The target is a TIGR02444 family protein from Kordiimonas sediminis.

Target sequence: MKDAFLDAQDRFGMDINLALLFLYLDQHNKHLTGDTIKELYSLSHHWQSVHLAPLRQRRRSAQGTADYDDLKAQELRLEKQEQKALVAACKPCDGSGRLAAEYLKSLALPQTLQAKLLKLKSQD

Starting binder sequence: SAEEEIEEAIEELERAMKKFKKDPEKYEAKFKEAIILLSILMMRDRKDRDYDGNKEVYRKAKRVLERAFAELKKAKKKKKKKKKKN

This is the structural model for those sequences.
Amino acid sequence: MKDAFLDAQDRFGMDINLALLFLYLDQHNKHLTGDTIKELYSLSHHWQSVHLAPLRQRRRSAQGTADYDDLKAQELRLEKQEQKALVAACKPCDGSGRLAAEYLKSLALPQTLQAKLLKLKSQD
Amino acid sequence: SAEEEIEEAIEELERAMKKFKKDPEKYEAKFKEAIILLSILMMRDRKDRDYDGNKEVYRKAKRVLERAFAELKKAKKKKKKKKKKN
Repeated sequence: MKDAFLDAQDRFGMDINLALLFLYLDQHNKHLTGDTIKELYSLSHHWQSVHLAPLRQRRRSAQGTADYDDLKAQELRLEKQEQKALVAACKPCDGSGRLAAEYLKSLALPQTLQAKLLKLKSQD
Repeated sequence: SAEEEIEEAIEELERAMKKFKKDPEKYEAKFKEAIILLSILMMRDRKDRDYDGNKEVYRKAKRVLERAFAELKKAKKKKKKKKKKN
């Protein structure tokens, strides 16, 4: 499971935080308006392009050096901040949807990878 | 650490639940946000690490989430009865 999420992030630009939020909403029978979905995609793109992608590039380049752990800690702090921003912008209403499946499809992930990611449950 | 993040999210949910119980209309959005945050943190930990459902922090998180869902259900039921009588 861990490797599938990292593969989707690193090879296909998936925002793990957005994917997890959509999995939660789908599994709890929550839906979003089209405008909210667009806002979440925009927030995700902003956080990924402005903050996380540049930092991840720095972290990967620092692998095996003394800087790696500090860069990974910075990455985790930014991911936490983005997570809170996405949840705060999320305005769920009751209803069924396929938010995660549509997001993964929009990224053109291989079907086998999509199937693995969609199996993560919010509860056991 | 992941356990510290979950403990912080539990505390935030407990504070939001207390406020929601006193003034549901004002604090419903914040209460729902805290529920989602804690739920997602447990999903993140499950995907990244061996999830040990016997660890006390995860058991506490599950109990708090169950109480939170019950409070939302209770408030939704009250809102439905009030609307029906109007």

All structures and binding effects described here are computational predictions, with no experimental measurements behind them.

The first trial, M43S+R44F, gave a large predicted loss against the starting design, which remained the template. The binder's M43 had nestled among target residues L20, L23, Y24 and L120 to S122, whereas serine only grazed L20 and S122. F44 lay against the target's I16 and L20 but could not keep arginine's salt bridge to E79. Either the lost packing or the lost charge pair could have been responsible.

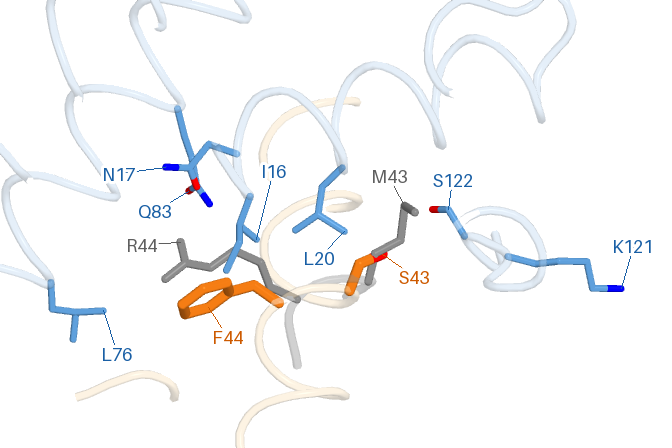
M43S+R44F near target L20, K121 and S122, with old side chains in gray, new ones in orange and target residues in blue. The close-ups each come from a single predicted structure, whose polar contacts are dashed; the text follows the consensus of the predictions, so the two can differ.

Predicted affinity was essentially unchanged by R46W+K47R, and the template stayed. The binder's R46 had formed a salt bridge with target D124 and a hydrogen bond to the K121 backbone, while K47 had contacted target K2, F5 and L120. Neither replacement held a stable contact, suggesting that these interactions were dispensable.

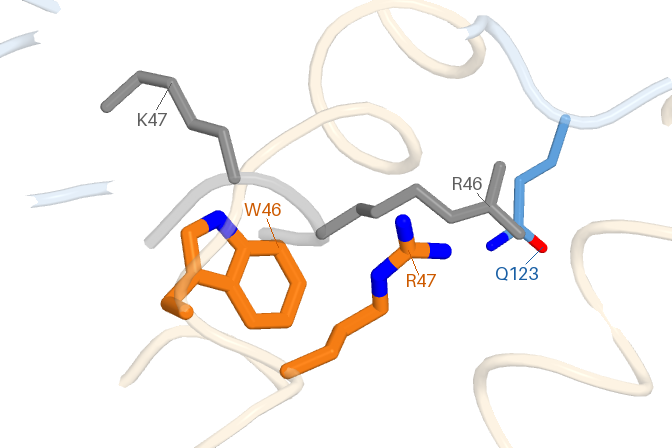
R46W+K47R with target Q123, the old binder superimposed on the new pose.

I35M had a neutral predicted effect and was not kept. Isoleucine had only brushed the target's Y24, and methionine found no lasting partner, so there was apparently little to lose at this position in the binder's second helix.

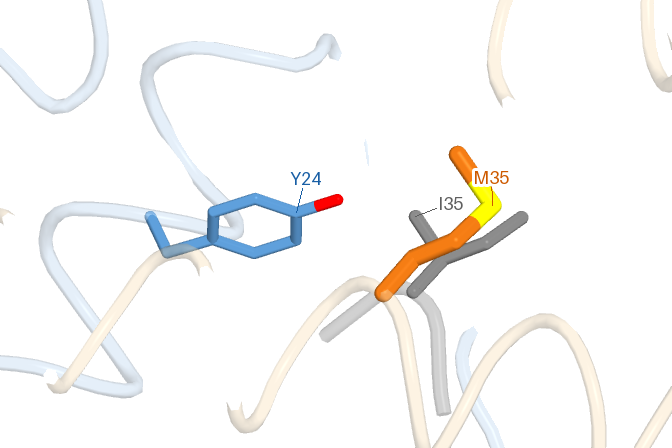
I35M beside target Y24.

With M43Q, the predicted effect was strongly negative, and the template was retained. Glutamine is close to methionine in size, yet it made only glancing contact with target L20 and K121, and binder residues 33, 37 and 46 also lost some packing. This single mutation suggests that the largely nonpolar pocket around target L20, L23 and Y24 is a poor home for a polar amide.

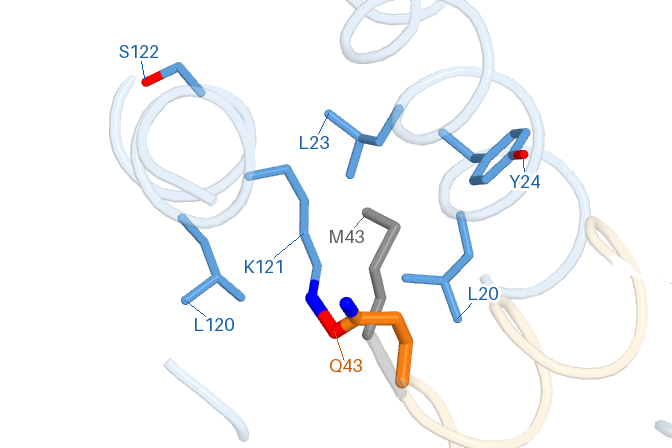
M43Q among target L20, L23, Y24 and L120 to S122.

E5Y increased predicted affinity and became the template. In the binder's first helix, glutamate had scarcely reached target K80, while tyrosine packed against both L76 and K80. An aromatic ring can cover a leucine and the hydrocarbon stem of a lysine, which may explain the gain. Contacts also changed elsewhere: the binder's R44 picked up target I16 and N17, and its E8 lost a salt bridge to K80.

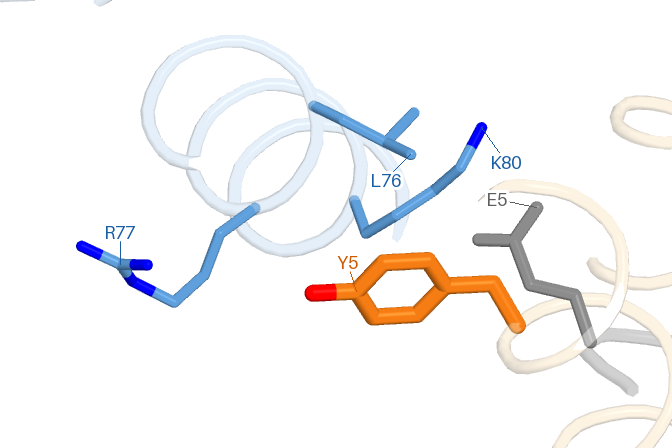
E5Y with target L76, R77 and K80.

A predicted gain came from I36L+I40L, and both mutations were carried forward. In the second helix, L36 kept isoleucine's contacts with target Y24 and V87 and added L21 and C90. L40 stayed on target L21, traded L20 for Y24, and made a hydrogen bond from its backbone to Q83. The binder's D45 also paired with target K80. Leucine branches farther from the backbone than isoleucine and may fit this hydrophobic surface better, though the two positions were not separated here.

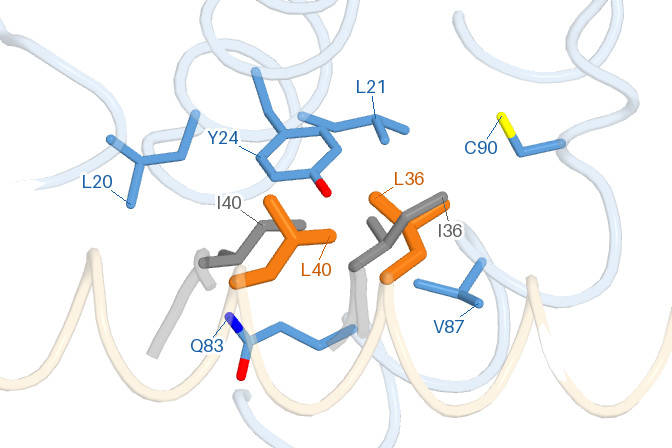
I36L+I40L against target L20, L21, Y24, Q83, V87 and C90.

Predicted affinity decreased sharply with E33N+L40E, which was discarded. N33 still packed on target V87 and added a hydrogen bond to its backbone. E40 left target L21 and Y24 for N17, L20 and Q83, and the binder shifted, losing several contacts with the target's C-terminal tail. Placing a charge on a hydrophobic surface is the likelier cause, although it was not tested alone.

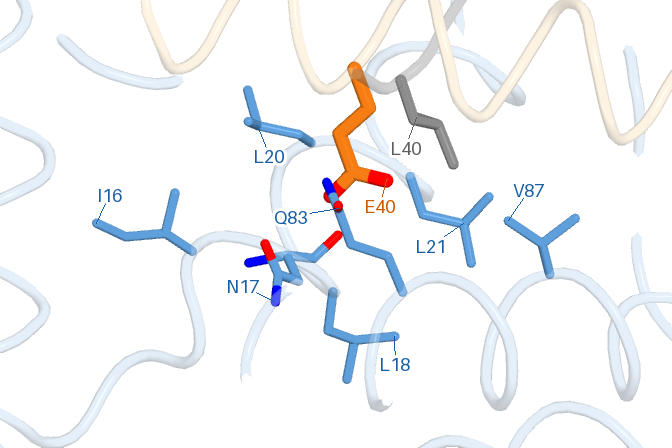
L40E near target N17, L20, L21 and Q83.

A75G left predicted affinity about where it was and was not adopted. Neither residue at this site in the binder's third helix made steady contact with the target, and glycine's tendency to loosen helices carried no evident cost.

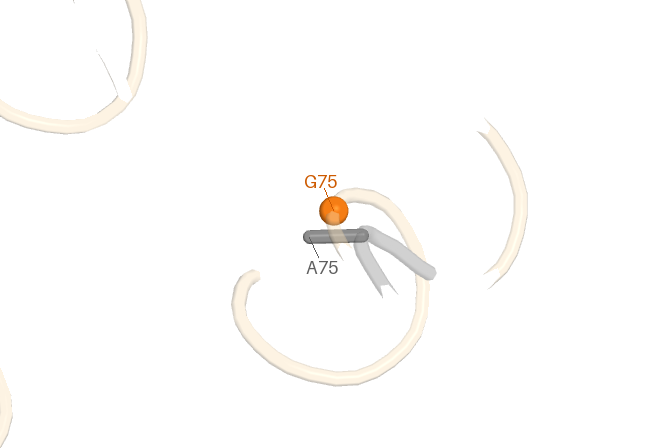
A75G, with no target residue close enough to be drawn.

For S39V+L40I+K47G the predicted effect was negative, so the template stood. V39 packed on target Y24 as serine had. The restored I40 contacted target L21 and Q83 but lacked leucine's hold on Y24, and the binder's M43 lost that ring too. G47 had no side chain to rest on target F5. The result fits a preference for leucine at 40, but any of the three mutations could have contributed.

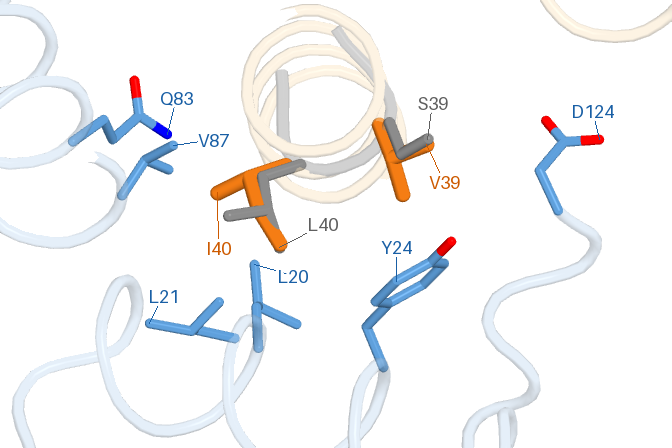
S39V+L40I near target L20, L21, Y24, Q83 and V87.

M43Y+K47T produced no appreciable predicted gain or loss, and the template was unchanged. Y43 kept methionine's contacts with target L20, Y24 and S122, extended to L23, L120 and K121, and hydrogen bonded to the L120 backbone. T47 packed on target F5 and L20. The pocket thus seemed to accept a large aromatic residue, though the extra contacts brought no net benefit.

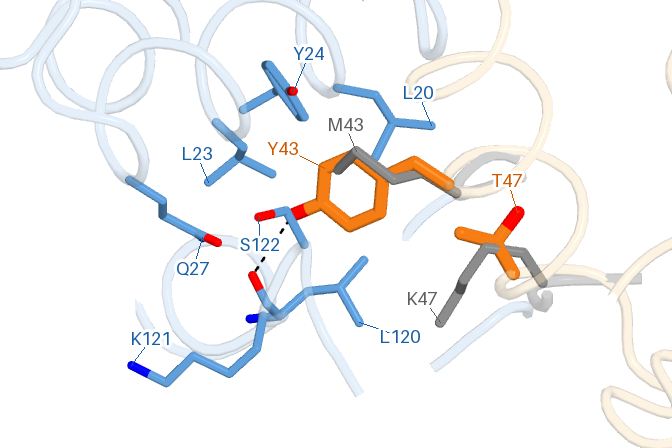
M43Y+K47T with target L20, L23, Y24 and L120 to S122.

A2V+F69L decreased predicted affinity and was dropped. V2 packed more fully on target L76 than alanine had, while L69, in the third helix, lost phenylalanine's faint contact with target Y24. Elsewhere, the binder's K62 lost its salt bridge to target D124, and its R44 came close to the similarly charged target K80. The small changes at the mutated sites do not explain the loss well.

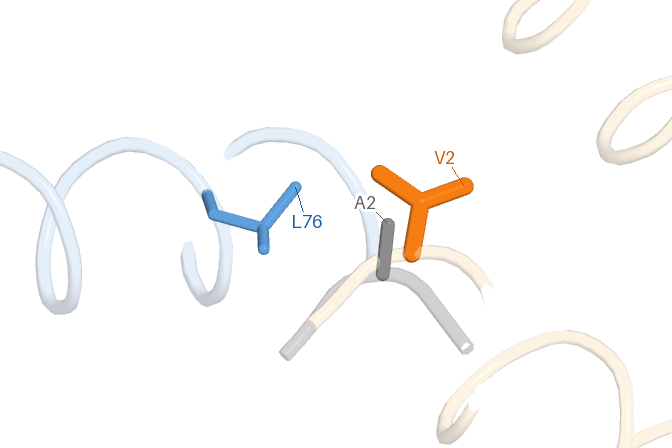
A2V beside target L76.

S1Q+L37Y resulted in a predicted loss and was not kept. The binder's first residue only skimmed target L76 in either form. L37 had packed on target Q83, K84 and V87, and tyrosine gave up V87, while the binder's L40 lost its backbone hydrogen bond to Q83. The bulkier ring may have fitted less well against this target helix.

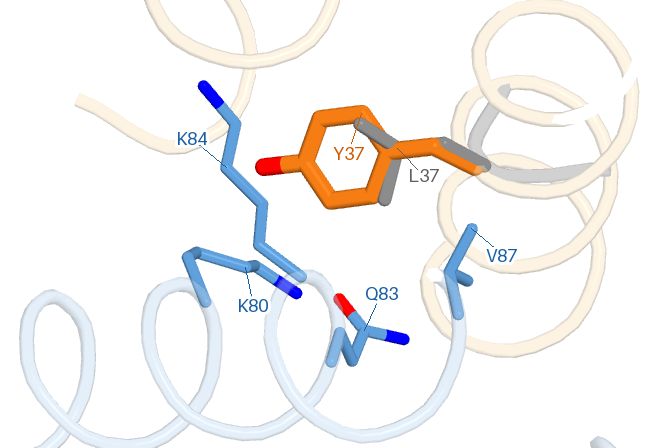
L37Y against target K80, Q83, K84 and V87.

The predicted effect of K76R was negligible, leaving the template in place. Lysine at this third-helix position had no steady partner, and arginine came near the target's positively charged K30. The binder's K47 gained a salt bridge to target D3, but neither change seemed to count for much.

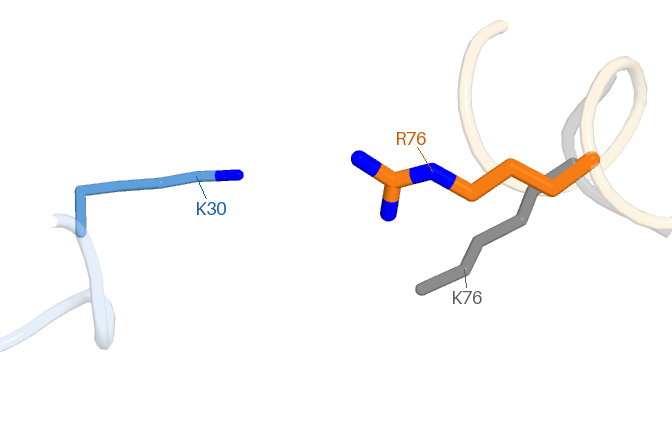
K76R near target K30.

L36M+L40D+R46Q caused a large predicted loss and was set aside. No reliable binding pose emerged, so the new contacts could not be assessed. The mutations replaced both leucines covering target L21 and Y24, along with the arginine bonded to target S122 and D124. Aspartate at 40 is a plausible culprit, since the earlier variant with glutamate there also fared badly.

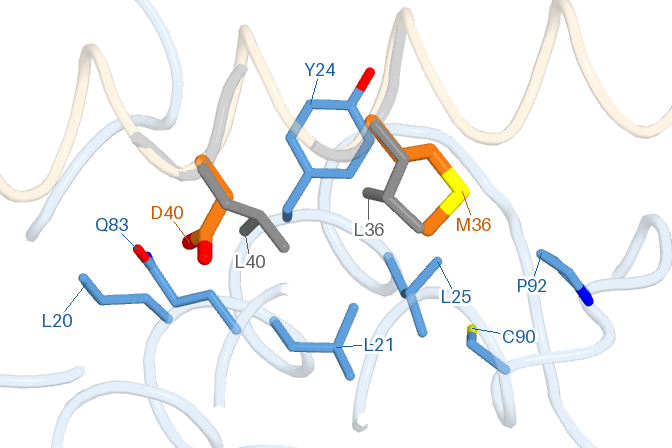
L36M+L40D near target L21, Y24, Q83 and C90, with the variant superimposed on the template's pose.

The predicted effect of K32E+E33Q+L41M was positive, and this variant became the template. The binder's K32 had sat near the like charge of target K30, and glutamate turned that pairing into a salt bridge. Q33 kept the contact with target V87, while M41 only lightly touched K80, Q83 and K84, where leucine had packed on K80. Elsewhere, the binder's Y5 reached target R77, and its L40 lost Y24. The charge reversal is the simplest explanation, but it was never isolated.

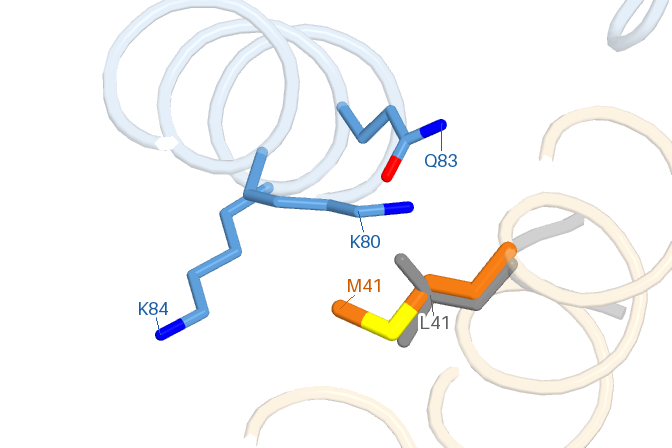
L41M near target K80, Q83 and K84.

Predicted affinity held steady with A29L+E66K, and neither mutation was adopted. L29 reached target K91, where alanine had made no steady contact, and position 66 remained unengaged. The binder's Q33 gained hydrogen bonds to the backbone of target A88 and C90, and its K76 paired with D94. These additions at the rim of the interface apparently mattered little.

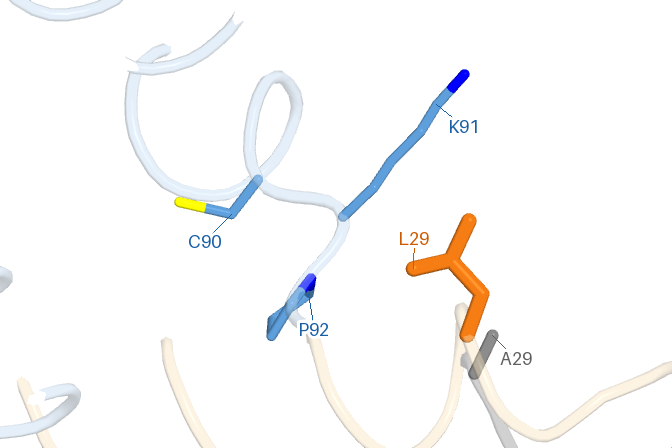
A29L with target C90, K91 and P92.

L36E+M43F+R46P led to a steep decrease in predicted affinity, and the template was retained. E36 stayed on target Y24 and V87 but lost L21 and C90. F43 packed on target L20 and L120 to S122 but not Y24. P46 gave up arginine's hydrogen bonds to the backbone of target K121 and S122. Since variants with aromatic Y43 or without R46 had been tolerated, a charge at hydrophobic position 36 and a helix-disrupting proline are the more likely causes.

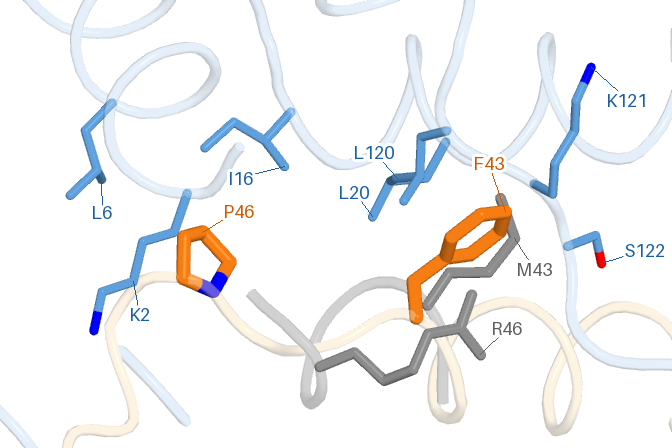
M43F+R46P near target K2, L6, I16, L20 and L120 to S122.

Y5A+I35M+F69H made little difference to predicted affinity and was not carried forward. A5 kept contact with target K80 but lost L76 and R77, M35 grazed Y24 as isoleucine had, and H69 lost phenylalanine's packing on target H28. New packing by the binder's I6 on target K80 and M41 on K84 may have compensated. The tyrosine was therefore not essential here, and its earlier predicted gain may have come partly from removing glutamate.

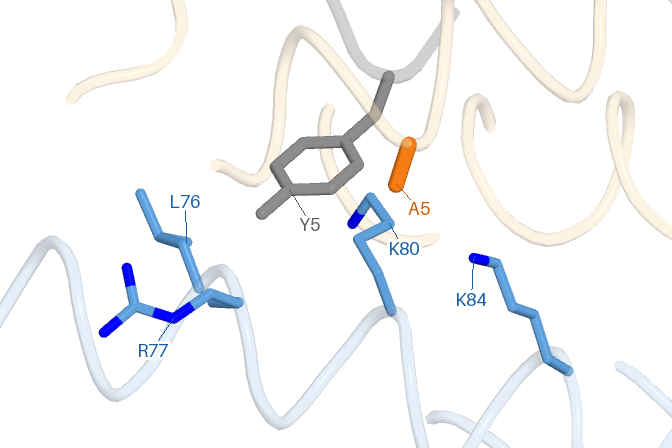
Y5A with target L76, R77, K80 and K84.

With S39T+K47I, the predicted effect was neutral, and the template stayed. T39 kept serine's contact with target Y24 and added S122. I47 packed on target F5 and L120, giving up lysine's salt bridge to D3. Position 47 seemed to accept hydrophobic packing about as readily as a charge pair.

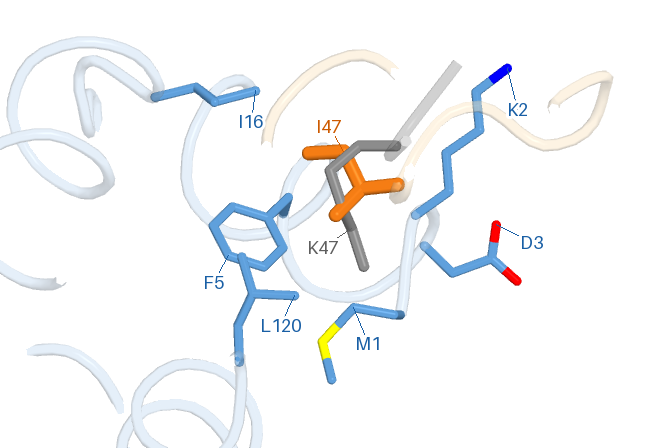
K47I near target D3, F5 and L120.

The best design overall carried E5Y+K32E+E33Q+I36L+I40L+L41M. It showed a large predicted gain over the starting design, and its interface was modelled with confidence.

Final binder sequence: SAEEYIEEAIEELERAMKKFKKDPEKYEAKFEQAILLLSLMMMRDRKDRDYDGNKEVYRKAKRVLERAFAELKKAKKKKKKKKKKN

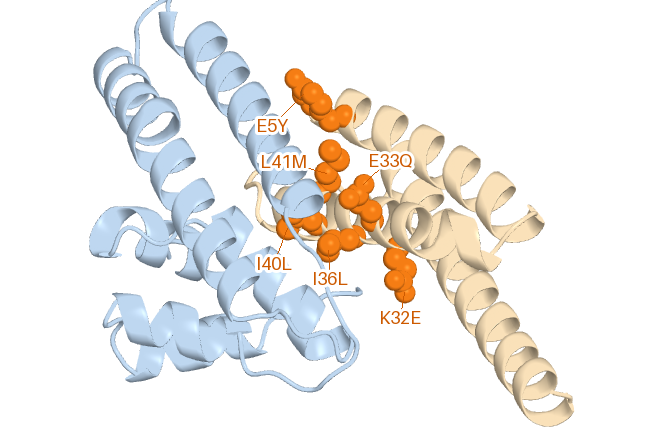
The whole final complex, with the target in pale blue, the binder in pale orange and side chains that differ from the start as orange spheres.

The predictions favor a binder whose second helix presents a hydrophobic face to target L20, L21, Y24 and V87. Leucine suited binder positions 36, 37 and 40. Position 43 favored a large, mostly nonpolar side chain, with methionine retained and tyrosine tolerated, and a small residue at 39 sat against target Y24.

Around that core, the predictions favor complementing the target's charges. The final binder paired E32 with target K30, E8 with K84, D45 with K80 and R44 with E79, although none of these pairs was tested alone. At binder position 5, tyrosine was preferred to glutamate, and alanine was tolerated in combination. Positions 29, 35, 46, 47, 66, 75 and 76 accepted substitutions with little predicted effect.

The clearest thing to avoid is a polar residue such as glutamine at 43. Variants with an acidic residue at 36 or 40, serine at 43 or proline at 46 also showed large predicted losses, and one with tyrosine at 37 a smaller loss, though each carried other mutations. Extra contacts at the rim did not reliably raise predicted affinity, so the hydrophobic core is the part to preserve first.